# Designing an antibody Fv against Beggiatoa acyl carrier protein

The target is the acyl carrier protein from Beggiatoa: MSLTADDVLHTLNLLLKPEGIVLDPKKLHYQIVGDLFEEHDAGDEFVGQVLRQYQIKPQGWLEVDTIQELIDFIVQEKNTTHT

The starting Fv, numbered sequentially along each chain (H: heavy, L: light, target residues unprefixed): VH: QVQLVQSGAEVKKPGSSVKVSCKASGGDFSTQLIGWVRQAPGQGLEWVGSVRPIFGKTNYARKFQGRVTITADKSSNIAYMELTSLRFEDTAVYYCARVRRLYRALPDGVHAALTLVWGQGTTVTVSS VL: QSALTQPPSASGSPGQSVTISCTGTYNDIGRYNYVSWYQQHAGKVPKLMIFEVSERPSGVPDRFSGSKSGNTASLTVSGLQAEDEADYYCSSYDFSLKQIVFGGGTKLTVL

Folding the sequences together gives this model.
């Protein structure tokens, strides 16, 4: 079964639940990752937590500003076949 | 591949104001982080401040607080830096830059980096 | 006064190695790995040479290397060439100021 954007959004909300944060699915295209948190490095740690959750080891550097970009990257990466 | 193109050189008198523009092309301007850096003749690079256009959120270096205003026009994809009460010491090249946030996963955890993509610079000369 | 301290100049002969230091605090260099290095030739815009302390962007020769120990980052230019003559700036993110900060710059002369 292919991973969907809604599957990823659900997982992100589970990871954010201890922080008291629920993502608005209508605002993902302009929700900046770092702006979810008071401390700048908490956004970086969240990206790391998500990448670990999906066991993603990207080739090279991932550029992400918004939650939608993070979701799209995960969906693309997990639906791509590799050896 | 965001490209940044800045307005032309300015000559201003002490006590006046200057407004430098920075037009971005490529990517989604509204969610980018646009910073400003200046460099006086023979001097180093100095951070001025930044804006994220989508909500106009700004952050200014303490040295410029009260004299600088950084804005963005989402409809034209232009960021602006206005500096008021100009002094001779404000003579400098003013760069806009896109701040990139990069991530990768390594065995020891996630690594994050910040890099700048620079505009061509705008020379502001304050002269009587 | 720049937030990060660099020597104002450095020099070396062709083929030699030169190391440029960049000293800050726990809040800008020590805690995390956001150090970058920029090369600037006279009259040109700065060019990214190193990011995340030691990473080279595509197209930067491997004779440019970076490292960090405690609150001091270092850029090493080995196999020095004439075109390496430029100003070099370190930068990082200061978590106390929540801003990008720069070193004062180092003028590298190739003798």
């Amino acid at each position: 079964m292919s991973l969907t954007a809604d599957d990823v959004l659900h997982t992100l909300n589970l990871l954010l639940k201890p922080e008291g944060i629920v993502l608005d699915p209508k605002k993902l295209h302009y929700q900046i990752v770092g702006d979810l948190f008071e401390e700048h490095d908490a956004g970086d740690e969240f990206v790391g937590q998500v990448l670990r959750q999906y066991q993603i080891k990207p080739q090279g550097w991932l550029e992400v500003d918004t939650i939608q970009e993070l979701i799209d990257f995960i969906v693309q990466e997990k639906n791509t076949t590799h050896t | 591949q965001v490209q940044l193109v800045q307005s032309g050189a300015e000559v201003k008198k002490p006590g006046s104001s200057v407004k430098v523009s920075c037009k971005a092309s490529g990517g989604d301007f509204s969610t980018q982080l646009i910073g400003w850096v200046r460099q006086a003749p023979g001097q180093g690079l100095e951070w001025v401040g930044s804006v994220r256009p989508i909500f106009g959120k700004t952050n200014y270096a303490r040295k410029f607080q009260g004299r600088v205003t950084i804005t963005a026009d989402k409809s034209s994809n232009i960021a602006y830096m206005e500096l008021t009460s100009l002094r001779f010491e404000d003579t400098a090249v003013y760069y806009c830059a896109r701040v990139r946030r990069l991530y990768r996963a390594l065995p020891d955890g996630v690594h994050a980096a910040l890099t700048l993509v620079w505009g061509q610079g705008t020379t502001v000369t304050v002269s009587s | 006064q720049s937030a990060l301290t660099q020597p104002p100049s450095a020099s070396g002969s062709p083929g030699q190695s030169v190391t440029i230091s960049c000293t800050g605090t726990y809040n800008d260099i020590g805690r995390y790995n956001y150090v970058s290095w920029y090369q600037q030739h006279a009259g040109k815009v700065p060019k990214l040479m190193i990011f995340e302390v030691s990473e080279r962007p595509s197209g930067v020769p491997d004779r440019f290397s970076g490292s960090k120990s405690g609150n001091t980052a270092s850029l090493t230019v080995s196999g020095l060439q004439a075109e390496d003559e430029a100003d070099y700036y370190c930068s990082s993110y200061d978590f106390s100021l929540k801003q990008i900060v720069f070193g004062g710059g180092t003028k590298l002369t190739v003798l």

None of these antibodies has been made or assayed, so every structure and binding outcome is a prediction.

## Round 1: H:R104L

H:Arg104, in CDR-H3, rests against the target's Trp61. With leucine here, predicted binding is essentially unchanged, and the starting design remains the template for the next substitution. Leucine keeps the Trp61 contact and reaches Pro58 and Gly60, while L:Arg31 loses its salt bridge to Asp41. The positive charge at H:104 appears dispensable.

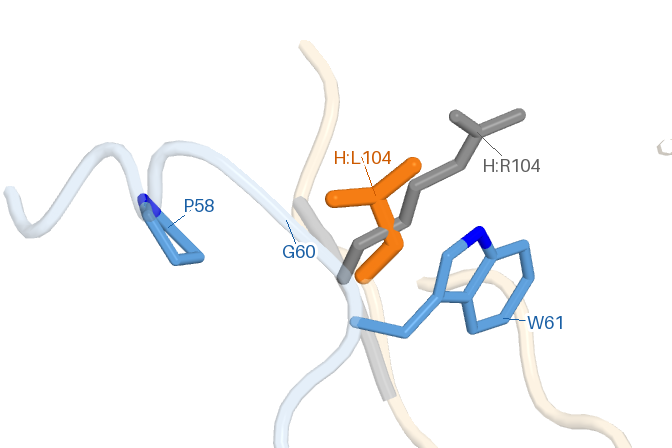
H:R104L beside Pro58, Gly60 and Trp61, with the old side chain gray, the new one orange and target residues blue. The close-ups each come from a single predicted structure, whose polar contacts are dashed; only those that persist from model to model count as bonds in the text.

## Round 2: H:R101E, H:L102V, L:R31G and L:Y93F

In CDR-H3, H:Arg101 pairs with Asp44 and H:Leu102 lies against Trp61 and Glu63. L:Arg31 pairs with Asp41, and L:Tyr93 touches His40.

Predicted binding is far weaker, and the set is dropped. No reliable complex emerges. Putting glutamate beside Asp44 plausibly turns attraction into repulsion, but any of the four substitutions could contribute.

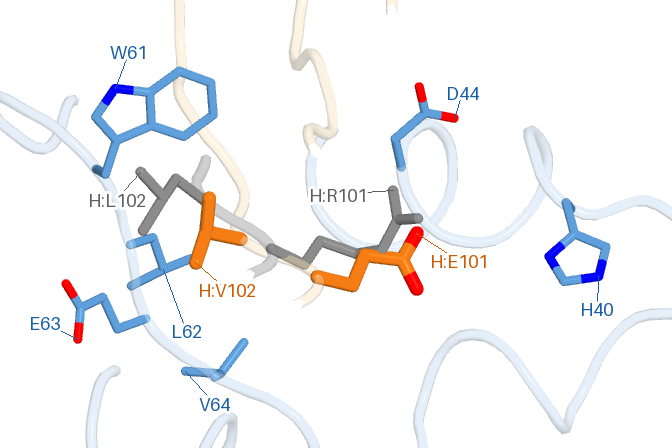
H:R101E and H:L102V among His40, Asp44, Trp61 and Glu63.

## Round 3: H:L102D and L:F51G

H:Leu102 and the framework residue L:Phe51 both contact Trp61. Replacing them together makes predicted binding much weaker, so the template stands. There is no trustworthy structure to inspect, though the pair probably strips nonpolar cover from the tryptophan while bringing a negative charge close to Glu63.

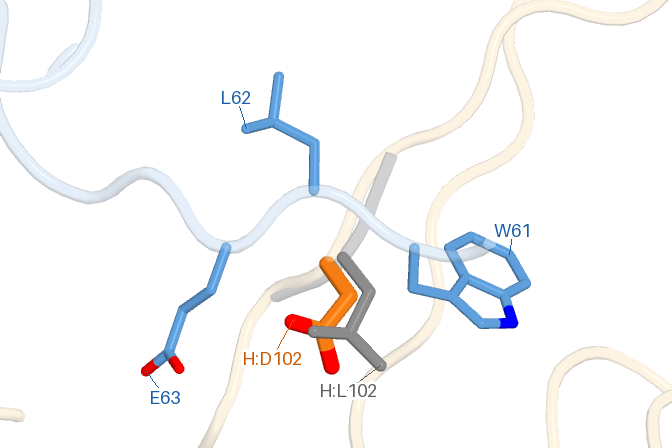
H:L102D next to Trp61, Leu62 and Glu63.

## Round 4: H:R98T

H:Arg98, at the base of CDR-H3, forms salt bridges with Glu63 and Asp65. Threonine gives weaker predicted binding and is not kept. The variant's placement is uncertain, but a short, neutral side chain would be unable to supply the same charge pairing with this acidic loop.

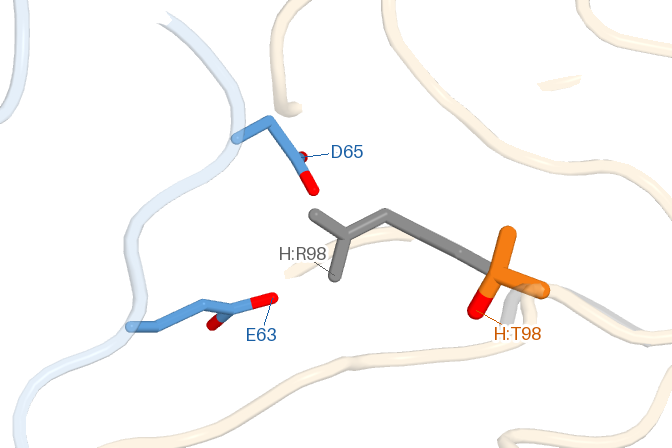
H:R98T laid onto the template's pose, with Glu63 and Asp65.

## Round 5: L:F51Y

This adds a hydroxyl to L:Phe51, the framework ring touching Trp61. Predicted binding weakens, and phenylalanine stays. The hydroxyl may be awkward to accommodate, although without a dependable model of the complex the cause remains open.

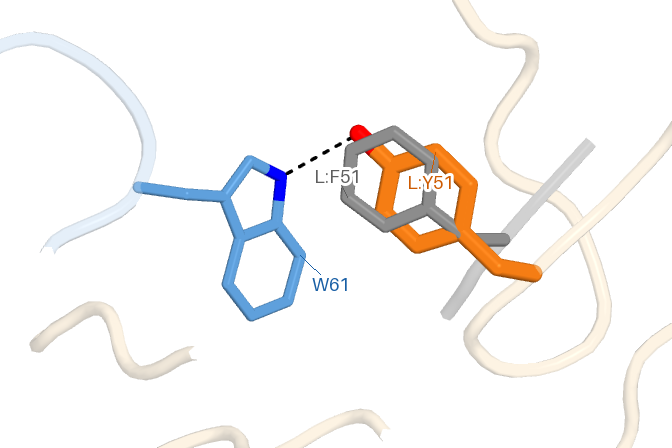
L:F51Y beside Trp61.

## Round 6: H:R52K and L:F95Y

H:Arg52 in CDR-H2 touches Ile32 and pairs with Asp65, while L:Phe95 in CDR-L3 sits against His40 and Asp41. The double substitution is predicted to bind more weakly and is set aside. Its binding geometry is unresolved. Lysine preserves the charge but lacks arginine's reach and flat guanidinium group, which might matter, though neither substitution is tested alone.

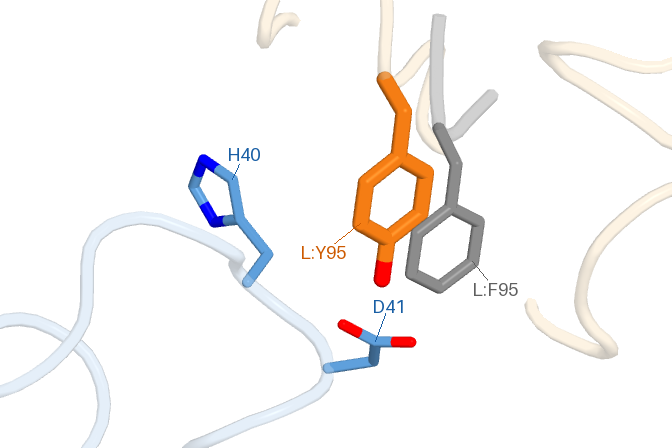
L:F95Y with His40 and Asp41.

## Round 7: H:R52K, H:L102F, L:Y32R and L:N33S

H:Arg52 contacts Ile32 and Asp65, and H:Leu102 contacts Trp61 and Glu63. In CDR-L1, L:Tyr32 hydrogen-bonds to Asp41, whereas L:Asn33 has no consistent partner.

The result is weaker predicted binding, leaving the template as it is. No convincing arrangement is found for the complex. H:R52K is shared with round 6, making it a suspect without establishing it as the cause.

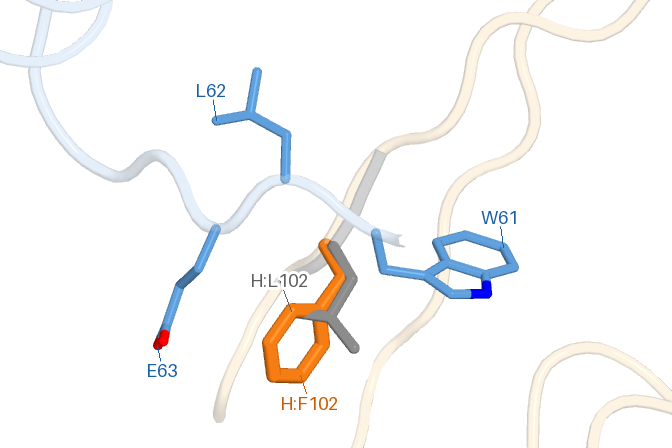
H:L102F near Trp61, Leu62 and Glu63.

## Round 8: H:R98P

Proline replaces the arginine that bridges to Glu63 and Asp65. Predicted binding is weaker, and H:Arg98 is retained. The new contacts cannot be read reliably. Since threonine also loses ground here, the missing long, positive side chain is a simpler explanation than anything peculiar to proline.

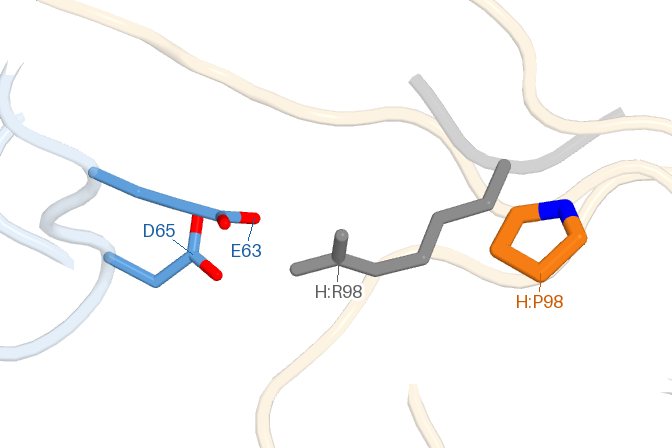
H:R98P with Glu63 and Asp65.

## Round 9: H:L102P

Here H:Leu102, the neighbor of Trp61 and Glu63, changes alone. Predicted binding becomes far weaker, so proline is discarded. The model gives no clear bound structure. In the template, however, the adjacent H:Tyr103 makes a backbone-to-backbone hydrogen bond with Leu62, and proline could distort that stretch as well as remove leucine's packing.

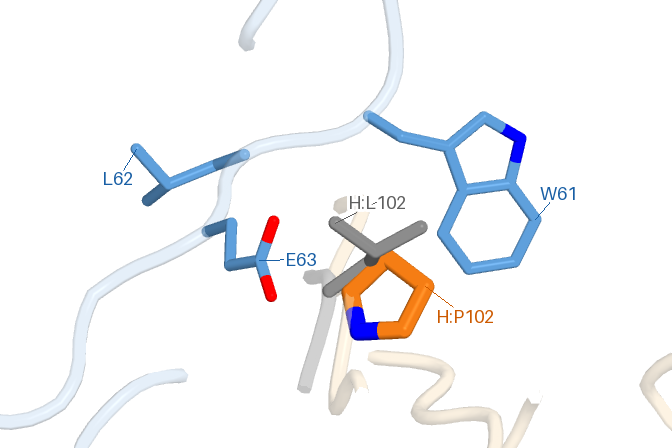
H:L102P alongside Trp61, Leu62 and Glu63.

## Round 10: H:I54L

H:Ile54 in CDR-H2 leans on Tyr30. Swapping it for its isomer leaves predicted binding about level, and the template is unchanged. Leucine touches the same ring, suggesting that either branching pattern fits. As in round 1, the salt bridge from L:Arg31 to Asp41 disappears without an evident net cost.

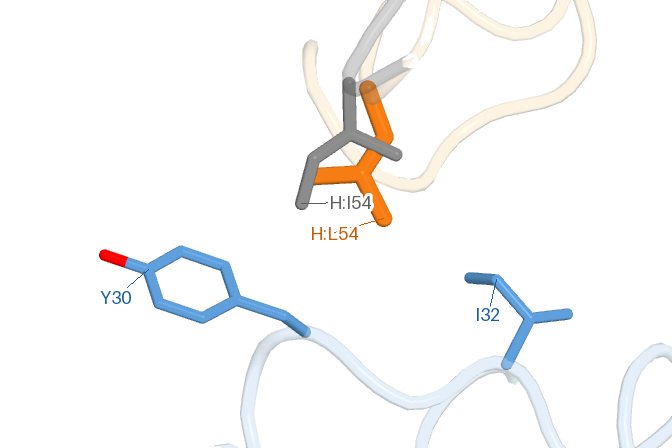
H:I54L near target Tyr30 and Ile32.

## Round 11: L:Y32I

L:Tyr32 lies against Asp41 and hydrogen-bonds to it. With isoleucine, predicted binding is stronger, and this variant becomes the template.

L:Ile32 still touches Asp41 but gives up the hydrogen bond. Elsewhere, H:Arg104 and H:Leu106 gain contact with Pro58, and H:Thr31 loses the target's Ile32. The local contacts do not explain the gain, which may come from a small shift in how the Fv sits.

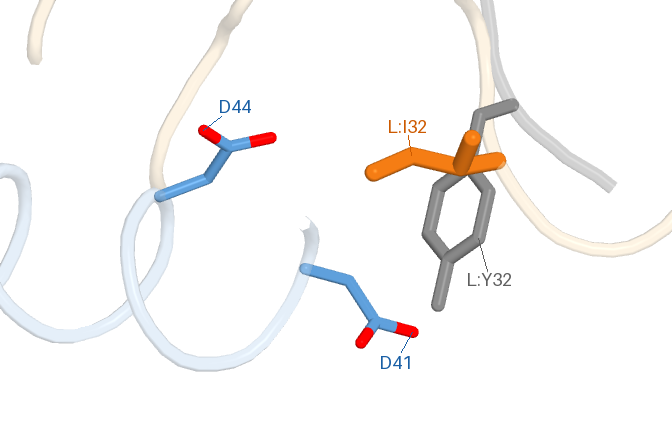
L:Y32I beside Asp41 and Asp44.

## Round 12: H:T31H, H:R101Y, H:G109A and L:E55D

In the new template, H:Thr31 touches Thr66, and H:Arg101 hydrogen-bonds to His40 while pairing with Asp44. H:Gly109 grazes the target's Arg52, and L:Glu55 contacts Trp61.

This combination has much weaker predicted binding and is not carried forward. Its position on the target is uncertain. Like round 2, it removes the H:Arg101 salt bridge, a plausible common cause, although other substitutions accompany it each time.

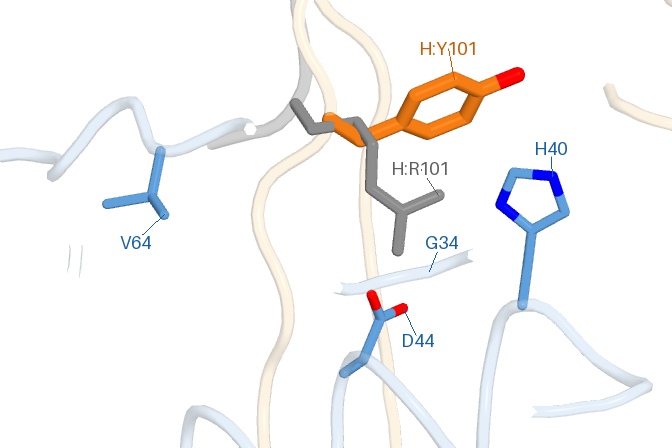
H:R101Y laid onto the template's pose, with Gly34, His40, Asp44 and Val64.

## Round 13: H:H111R and H:A112V

These CDR-H3 neighbors face different patches: H:His111 meets Trp61, and H:Ala112 meets Asp44. Together the substitutions strengthen predicted binding, and both enter the template.

Each new residue keeps its predecessor's partner. H:Thr31 regains target Ile32 and H:Ala113 contacts Trp61, while the Pro58 contacts from round 11 and the H:Arg52 bridge to Asp65 are lost. Valine may fill space better, and arginine may suit the acidic target while lying along the indole ring. Their contributions cannot be separated.

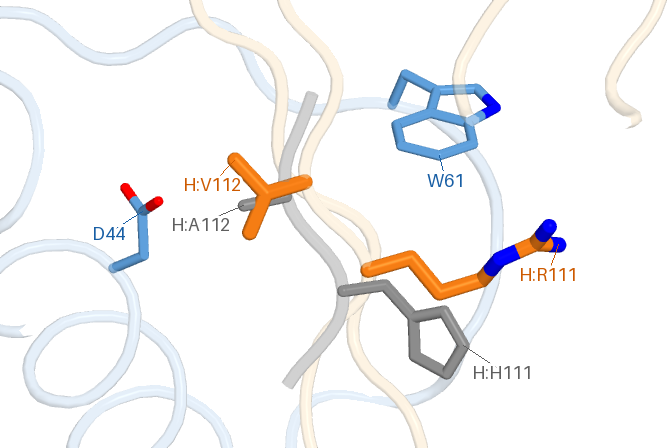
H:H111R and H:A112V with Trp61 and Asp44.

## Round 14: L:R31N

L:Arg31 in CDR-L1 forms a salt bridge with Asp41. Asparagine makes no appreciable difference to predicted binding, so the template keeps arginine.

L:Asn31 has no persistent target contact. H:Arg52 recovers its bridge to Asp65, while packing is lost between H:Arg101 and His40, H:Arg104 and Gly60, and L:Phe95 and Asp41. Together with rounds 1 and 10, this suggests that the L:Arg31 bridge is easily spared.

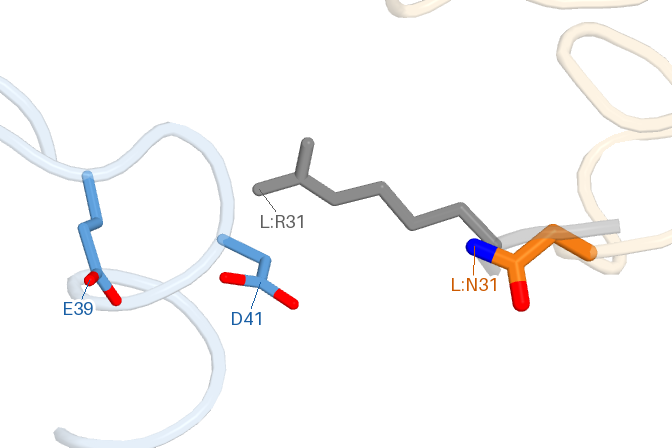
L:R31N near Glu39 and Asp41.

## Round 15: H:F55Y, H:R104G, L:I32R and L:F95Y

In this template, H:Phe55 only brushes Tyr30, and L:Ile32 makes marginal contact with Asp41 and Asp44. H:Arg104 lies against Gly60 and Trp61, and L:Phe95 against Asp41. Predicted binding comes out stronger, and all four substitutions are adopted.

H:Tyr55 hydrogen-bonds to the Tyr30 backbone, and L:Arg32 forms a salt bridge with Asp41. L:Tyr95 touches His40 and Asp41, hydrogen-bonding to the latter, while H:Gly104 hardly reaches Gly60 and Trp61. Elsewhere, H:Arg101 shifts its packing from His40 to Asp44, H:Ala105 moves from Leu51 to Lys57, and H:Arg98 loses its bridge to Asp65.

The new polar interactions are a likely source of the gain, though no single substitution can be credited. L:Tyr95 and L:Arg32 also appear in the discarded sets of rounds 6 and 7, so a set's result need not apply to each member.

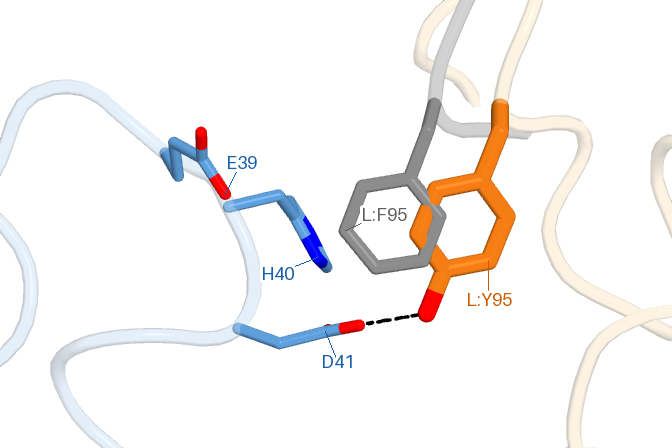
L:F95Y among Glu39, His40 and Asp41.

## Round 16: H:G109L

H:Gly109 in CDR-H3 sits just within reach of the target's Arg52. Leucine weakens predicted binding, and glycine stays. The larger side chain finds no stable partner, although H:Arg101 gains a hydrogen bond to His40. These contacts do not account for the loss; the loop may need backbone angles that glycine adopts more easily.

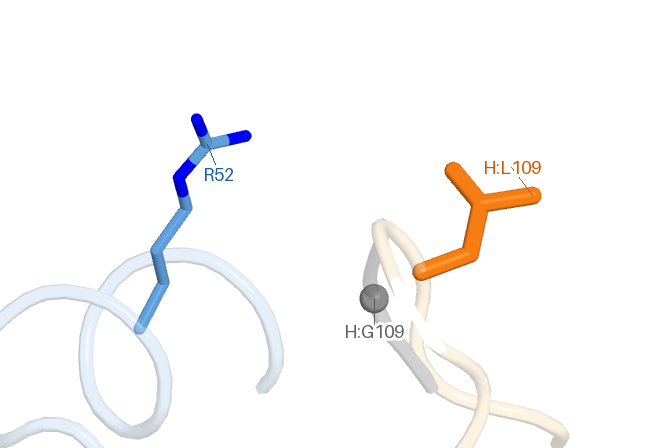
H:G109L with target Arg52.

## Round 17: H:Y55G, H:L102K, H:A105Y and L:F51E

H:Tyr55 bonds to the Tyr30 backbone, H:Leu102 contacts Trp61 and Glu63, H:Ala105 touches Lys57, and L:Phe51 meets Trp61. Predicted binding holds roughly steady, and the template is retained.

H:Gly55 loses its contact, L:Glu51 only skims Trp61, and H:Arg100 stops packing against Glu63. H:Lys102 keeps leucine's partners, presumably through its long aliphatic stem. H:Tyr105 spreads over Leu51, Arg52 and Lys57, H:Gly109 gains a backbone hydrogen bond to target Arg52, H:Val110 reaches Asp44, and L:Arg32 adds a salt bridge to Glu45. Gains and losses probably offset each other.

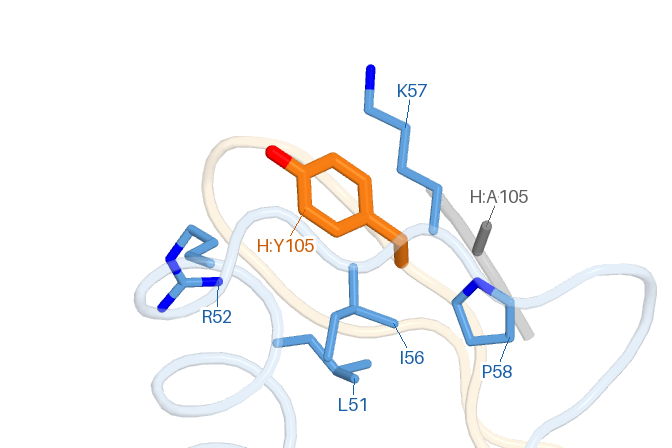
H:A105Y among target Leu51, Arg52, Ile56, Lys57 and Pro58.

## The resulting design and what this target wants

The best design is the round 15 template, with far stronger predicted binding than the start and a confidently modelled interface. Relative to the start, it carries H:F55Y, H:R104G, H:H111R, H:A112V, L:Y32R and L:F95Y.

Its sequence: VH: QVQLVQSGAEVKKPGSSVKVSCKASGGDFSTQLIGWVRQAPGQGLEWVGSVRPIYGKTNYARKFQGRVTITADKSSNIAYMELTSLRFEDTAVYYCARVRRLYGALPDGVRVALTLVWGQGTTVTVSS VL: QSALTQPPSASGSPGQSVTISCTGTYNDIGRRNYVSWYQQHAGKVPKLMIFEVSERPSGVPDRFSGSKSGNTASLTVSGLQAEDEADYYCSSYDYSLKQIVFGGGTKLTVL

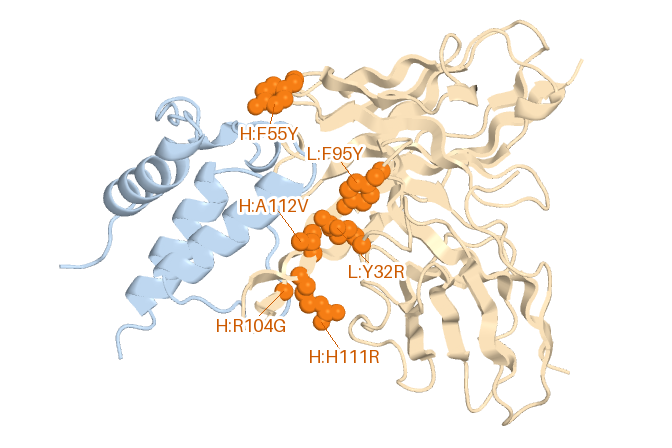
The whole final complex, with the target pale blue, the binder pale orange and side chains that differ from the start as orange spheres.

The predictions favor long, positive side chains aimed at the target's acids: H:Arg98 and H:Arg100 at Glu63, H:Arg101 at Asp44, and L:Arg32 at Asp41. The evidence is most direct for H:Arg98, where both single replacements weaken predicted binding. Some salt bridges look optional, since the best design lacks those to Asp65 and the one from L:Arg31.

Tyrosines supply hydrogen bonds around these charges, with H:Tyr103 and L:Tyr34 at Asp44, L:Tyr95 at Asp41, and H:Tyr55 at the Tyr30 backbone. H:Tyr103 also contacts Val47, Val64 and the Leu62 backbone, so it looks central, though it is never varied.

Trp61 appears to want broad side-chain cover, including phenylalanine at L:51, a long aliphatic segment at H:102, and H:Arg111, which is favored together with H:Val112. There is more latitude at H:54, H:104 and L:31.

The predictions argue against shortening H:Arg98, putting proline at H:102, placing tyrosine at L:51, or replacing H:Gly109 with a bulky residue such as leucine. Less directly, they warn against giving up H:Arg101 or adding an acid at H:101 or H:102, where it would face the target's own carboxylates.